# Side-chain swaps in a nanobody against a CBS domain-containing protein

The target is a CBS domain-containing protein from Bacteroidota.

Target sequence: MNFTPKRVLENPHDVKPYPSVEQYMTKQLIVFTPEQNIEEAMEVLVEKKISGAPVVNEDGDLVGMLSEKDCLHVILESRYLNYPASQGKVRDYMTKAVSSISSDKDVVEVAMLFENSSFRRYPITKNGKLIGQVSRRDILRAAVDLSSTTW

Starting nanobody, numbered sequentially along the chain: QVQLQQSGGGLVQAGGSLRLSCAASGRTSDIYAVGWFRQAPGKEREFVGGIFWSDGSTTYADSVRGRFTISRDDAKATVYLQMNSLKPEDTAVYYCATTTFYSRNLGGIPYGIWGQGTQVTVSS

Here is the predicted structure of the unmutated complex.
Amino acid sequence: MNFTPKRVLENPHDVKPYPSVEQYMTKQLIVFTPEQNIEEAMEVLVEKKISGAPVVNEDGDLVGMLSEKDCLHVILESRYLNYPASQGKVRDYMTKAVSSISSDKDVVEVAMLFENSSFRRYPITKNGKLIGQVSRRDILRAAVDLSSTTW
Amino acid sequence: QVQLQQSGGGLVQAGGSLRLSCAASGRTSDIYAVGWFRQAPGKEREFVGGIFWSDGSTTYADSVRGRFTISRDDAKATVYLQMNSLKPEDTAVYYCATTTFYSRNLGGIPYGIWGQGTQVTVSS
């Protein structure tokens, strides 16, 4: 019999031989706000050469994602339906169902999540607050570092 | 972690000027922008203006545009708020804060590290 029911439920990753995702995540993020003008956000995606960015409110909550795909919808509305895109807000076009990773995950747990998904990046949250993001490349860097530090 | 130490402030007559300082120390490479905020008694904290760490570009709230100027001394990792043509309604506690987030809407994003606050009082 194990020590206690709690100890039976704990896995080896609770001992945390692996670095936290926080050590490898990017903290300097391009973000949007829900009230931001949608045309301005489109300009940022083009200027910064990024396919999307998280949407965060003043309290730091991750409230959505805005992608190039979302922005194509704006183009259709402004050109074919004669709606003035200049008045639209990020919150009107963003994807609200955001897949994110809790900051308490280690790099191996995050690697497993990437293996099971097509996402190139995940926002990292702590109690619903956006604190960073992690990419497959960040996790690859972590794997290389682990190989180097073992010997 | 970043630490912010504010200085400056005090009492000044309407029409006068003050310069506030916000000195950053620690892991300043994490800073993307510095924002200035103010809070008068009984009011919500409001954004005053901000400066992007990398290129020094600035933005201002409409209430202070043309009167306040934000600048940075890269060697000292210090941001300044130059307040000119001060009015009694500028009386508030002024805070500097840092964010790791880029947004063109610096007033609408979260700030993670805050200075201790500096009182500015403008008498008529």

All structures and binding outcomes here are computational predictions, and none has been measured.

## Trial 1: D30Y

The binder with D30Y in CDR1 is predicted to bind far less avidly than the starting design. D30 only grazes the target's Q28, and the tyrosine variant has no reliable pose. So light a contact does not explain the loss. The start remains the working design.

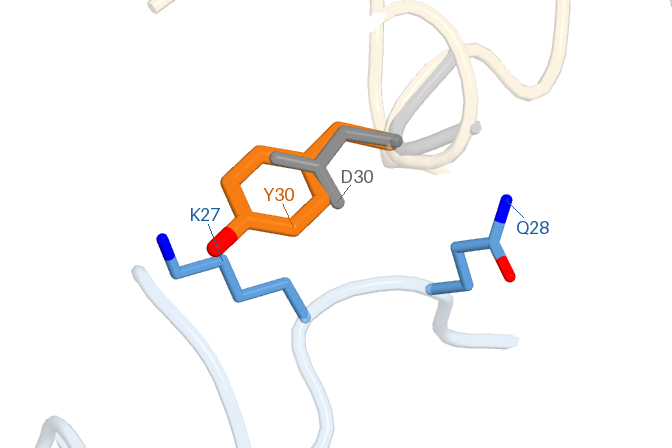
D30Y laid onto the earlier pose near target K27 and Q28, with the old side chain gray, the new one orange and target residues blue. These views use one predicted model apiece and draw its polar contacts as dashes; the discussion ignores those that don't recur across predictions.

## Trial 2: F101I

Introduced into CDR3, F101I is a large setback for predicted binding. F101 rests against the target's L29, V31 and L130, and with isoleucine the complex cannot be modelled with confidence. Both side chains are hydrophobic, so this patch probably needs the reach or flat face of the ring. F101 stays.

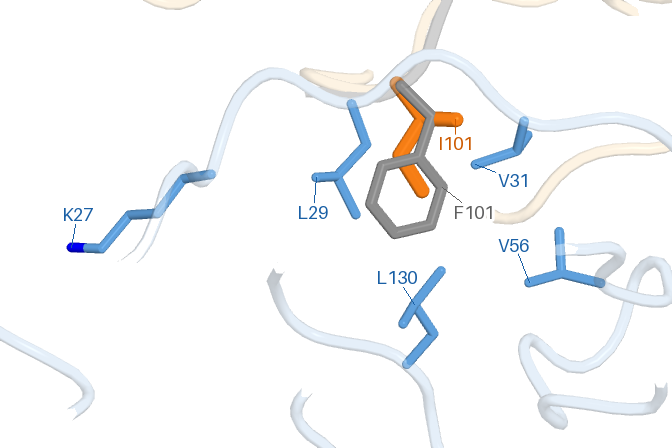
F101I with target K27, L29, V31, V56 and L130.

## Trial 3: F101N and P110S

Together, F101N and P110S in CDR3 give a severely compromised predicted affinity. The original residues cover nonpolar surface on the target, F101 at L29, V31 and L130, and P110 at V56 and G60. No dependable pose emerges with the polar replacements. Either could be responsible, and both are dropped.

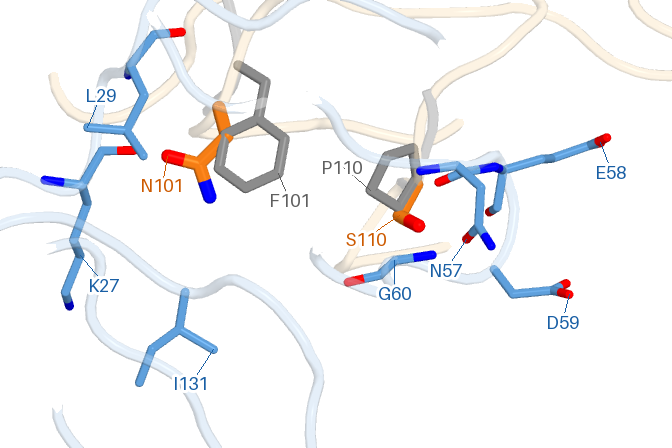
F101N and P110S laid onto the earlier pose, with target K27, L29, N57, E58, D59, G60 and I131.

## Trial 4: P110Y

With P110Y alone, the binder is expected to bind much less avidly than the working design. Proline sits against the target's V56 and G60, whereas the tyrosine variant's placement is uncertain. Proline's compact ring may both fit this surface and restrain CDR3 in a way tyrosine cannot. P110 is kept.

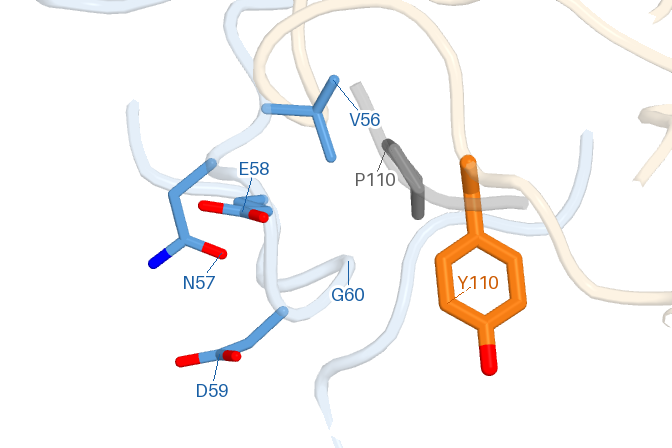
P110Y laid onto the earlier pose, with target V56, N57, E58, D59 and G60.

## Trial 5: Y102T and P110D

The pair Y102T and P110D is a major setback for modelled binding. Y102 forms backbone hydrogen bonds with the target's L29 and V31 and leans on I30 and K48. The variant has no trustworthy pose. Threonine offers less packing surface, and aspartate replaces proline near the target's acidic E58 and D59, but their effects cannot be separated. Neither is retained.

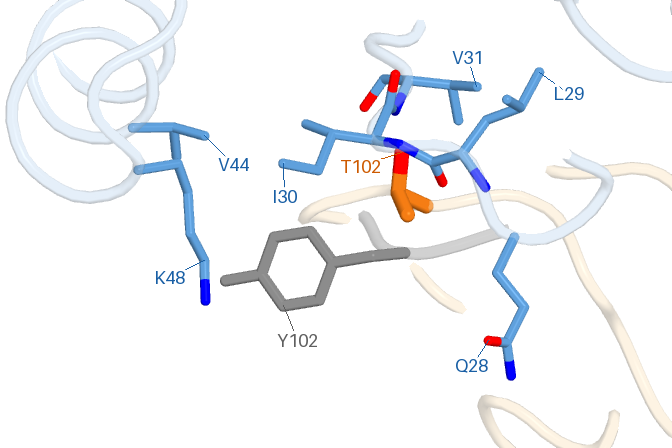
Y102T laid onto the earlier pose, with target Q28, L29, I30, V31, V44 and K48.

## Trial 6: G108D

Introduced into CDR3, G108D gives a sharply reduced predicted affinity. Glycine makes a backbone hydrogen bond with the target's E58. Aspartate instead brings a negative charge close to that glutamate, and the binder's N105 loses its hydrogen bond to target T33. Repulsion is a likely cause, and G108 stays.

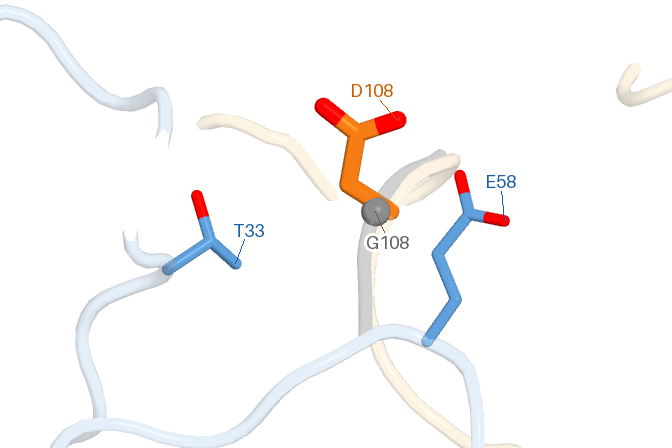
G108D with target T33 and E58.

## Trial 7: I109Y

The binder with I109Y in CDR3 should, by prediction, bind far less avidly than the working design. I109 only brushes the target's V31, T33 and E58, and the variant cannot be placed reliably. Those slight contacts leave the cause unclear. The working design is still the starting sequence.

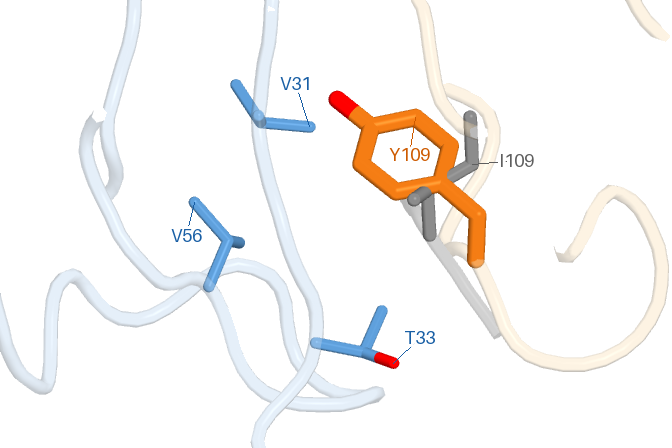
I109Y with target V31, T33 and V56.

## Trial 8: Y102I

Introduced into this binder, Y102I is an improvement for predicted binding. Isoleucine keeps the backbone hydrogen bonds to the target's L29 and V31 and the contact with I30, while trading K48 for packing against Q28 and L29. Backbone bonds from binder T100 to target L29 and from binder G108 to target E58 disappear. A branched hydrophobic side chain may lie well along this stretch, though the mixed changes do not fully explain the gain. Y102I enters the working design.

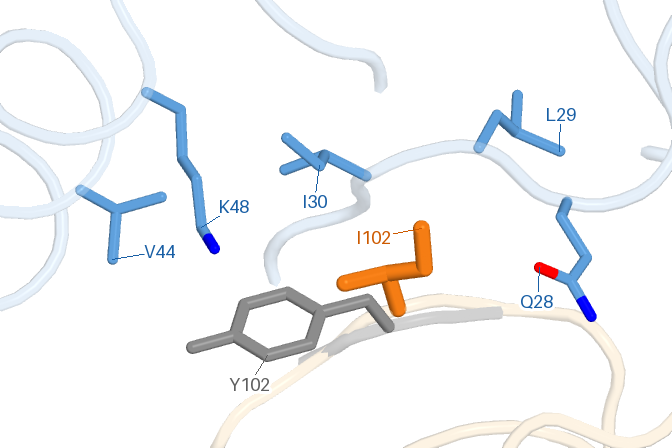
Y102I with target Q28, L29, I30, V44 and K48.

## Trial 9: P110G

P110G gives a greatly compromised predicted affinity. Packing against the target's V56 and G60 gives way to a backbone hydrogen bond with N57. Farther along the interface, the binder's R104 loses its salt bridge to target E43 and its contacts with E40 and V44. With both tyrosine and glycine faring badly, proline's shape and stiffness seem to matter. The swap is discarded.

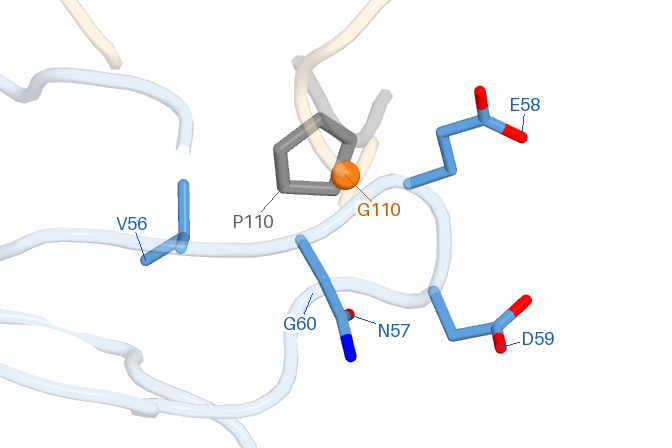
P110G with target V56, N57, E58, D59 and G60.

## Trial 10: R104V

The binder with R104V in CDR3 is expected to bind less avidly than the working design. Arginine lies across E40 and V44 on a target helix and forms salt bridges with E43 and E47. Valine keeps only the E40 contact, presumably lacking both the length and the charge this acidic face favors. R104 stays.

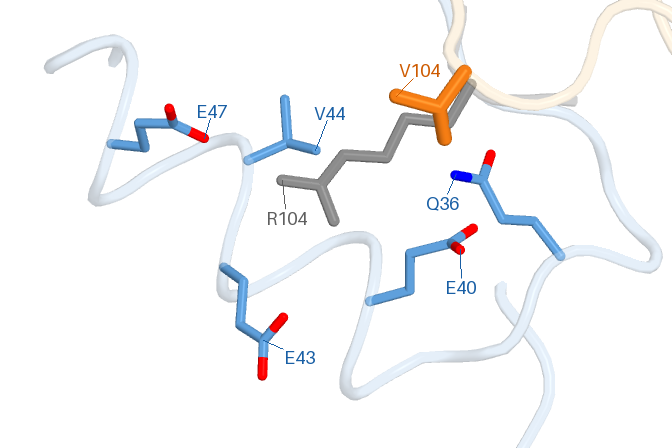
R104V with target Q36, E40, E43, V44 and E47.

## Trial 11: I102D

Introduced into the working design, I102D is a large setback for computed binding. Aspartate keeps the backbone bonds to the target's L29 and V31, still touches I30 and gains a salt bridge with K48. However, packing on target Q28 and L29 is lost, the pose shifts, and binder R104 parts from target E43. The new charge pair apparently cannot replace a larger, less polar side chain. I102 is kept.

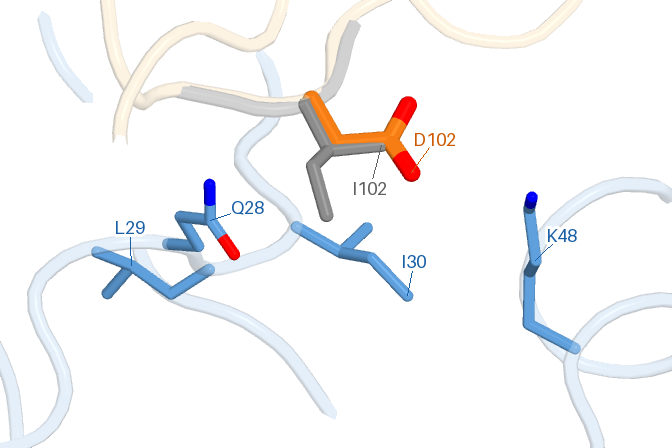
I102D with target Q28, L29, I30 and K48.

## Trial 12: I109Y

Tried alongside I102, I109Y gives a much poorer predicted affinity than the working design. Where isoleucine makes only glancing contact, tyrosine packs against the target's V31, F32 and T33 and hydrogen-bonds to Q36 and the V31 backbone. Binder D30 also gains a salt bridge with target K27.

Meanwhile, binder I102 loses its backbone bond to target V31, and binder R104 lifts off target E40 and V44. The ring may win its own contacts by displacing the rest of CDR3, which would also fit trial 7. I109 stays.

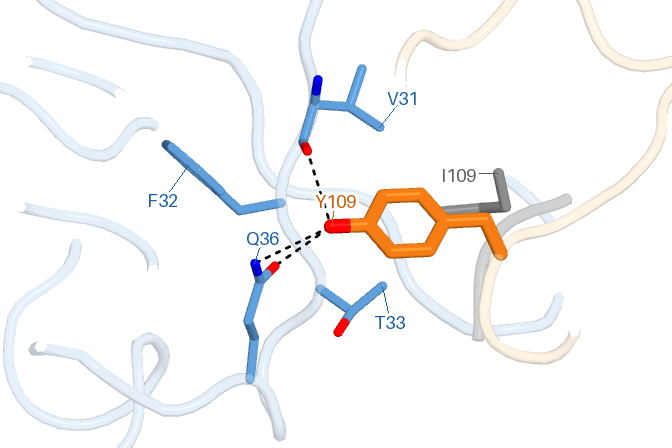
I109Y with target V31, F32, T33 and Q36.

## Trial 13: S103N

The binder with S103N in CDR3 is predicted to bind more avidly than the working design. Serine scarcely reaches the target's V31, while the longer asparagine hydrogen-bonds to the V31 backbone and to Q36. These bonds seem to outweigh binder R104's loss of contact with target E40, E43 and V44. The working design now carries Y102I and S103N.

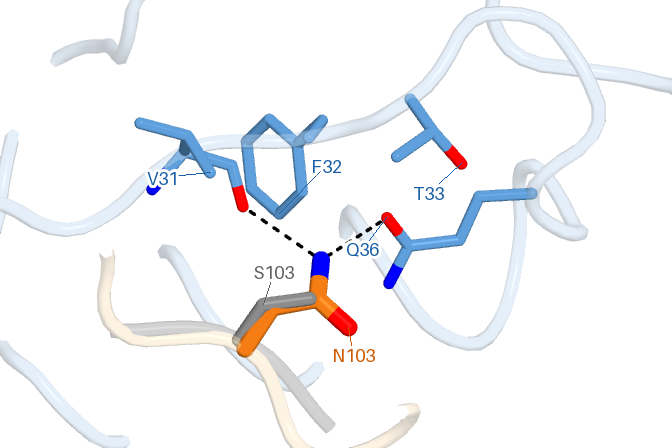
S103N with target V31, F32, T33 and Q36.

## Trial 14: G108K

Introduced into this binder, G108K is a roughly neutral change for predicted binding. Glycine now only skims the target's T33 and E58, and lysine adds a salt bridge to E58. An exposed charge pair may gain little over contact with water. Set beside G108D, this suggests the site tolerates a side chain but not a negative charge. G108K is not carried forward.

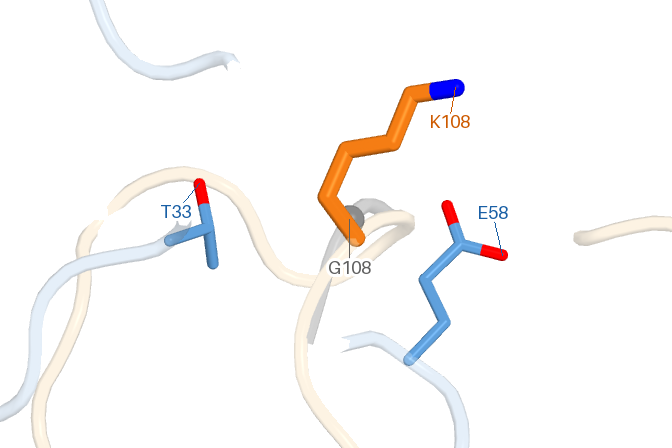
G108K with target T33 and E58.

## Trial 15: Y32T and I102Y

Together, Y32T in CDR1 and I102Y in CDR3 give an improved predicted affinity. Y32 has only marginal contact with the target's Q28, and threonine hydrogen-bonds to it. The restored Y102 keeps its backbone bonds and I30 contact, exchanging packing on target Q28 and L29 for K48. Binder T100 regains its backbone bond to target L29, and binder R104 returns to target E43 and V44.

Neither swap can take the credit alone. Since isoleucine does better in trial 8, the preference at position 102 may depend on the other residues present. Both swaps are kept.

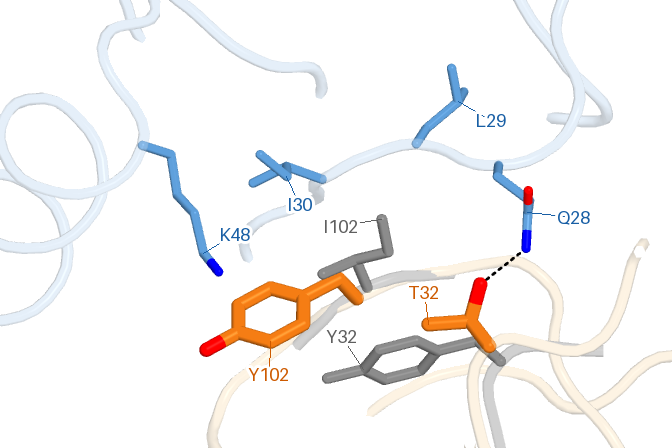
Y32T and I102Y with target Q28, L29, I30 and K48.

## The resulting design

The best design overall differs from the start by Y32T and S103N. It has a confidently modelled interface and is predicted to bind far better than the starting nanobody.

Its sequence: QVQLQQSGGGLVQAGGSLRLSCAASGRTSDITAVGWFRQAPGKEREFVGGIFWSDGSTTYADSVRGRFTISRDDAKATVYLQMNSLKPEDTAVYYCATTTFYNRNLGGIPYGIWGQGTQVTVSS

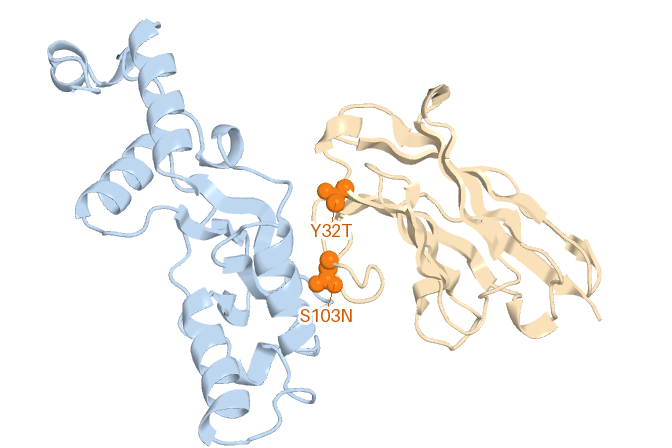
The whole final complex, with the target pale blue, the binder pale orange and side chains that differ from the start as orange spheres.

## What this target wants from a binder

The predictions favor a CDR3 whose backbone pairs with the target's L29 and V31 through binder positions 100 and 102. Position 101 favors phenylalanine against target L29, V31 and L130. Position 102 suits a sizeable, largely nonpolar residue over target I30, either tyrosine or isoleucine. Proline is preferred at 110, against target V56 and G60.

Around this core, the models favor an amide at binder position 103 to reach target Q36 and the V31 backbone, and a long, positive side chain at 104 for target E43 and E47. In CDR1, the best design has D30 paired with target K27 and T32 bonded to target Q28, although threonine's own contribution is not isolated.

The predictions argue against aspartate at binder positions 102 and 108, tyrosine at 30 and 109, and replacing F101, R104 or P110 with the residues tried here. A new salt bridge or hydrogen bond is not enough on its own to raise predicted affinity, so each swap is best judged by what happens across the whole CDR3 interface.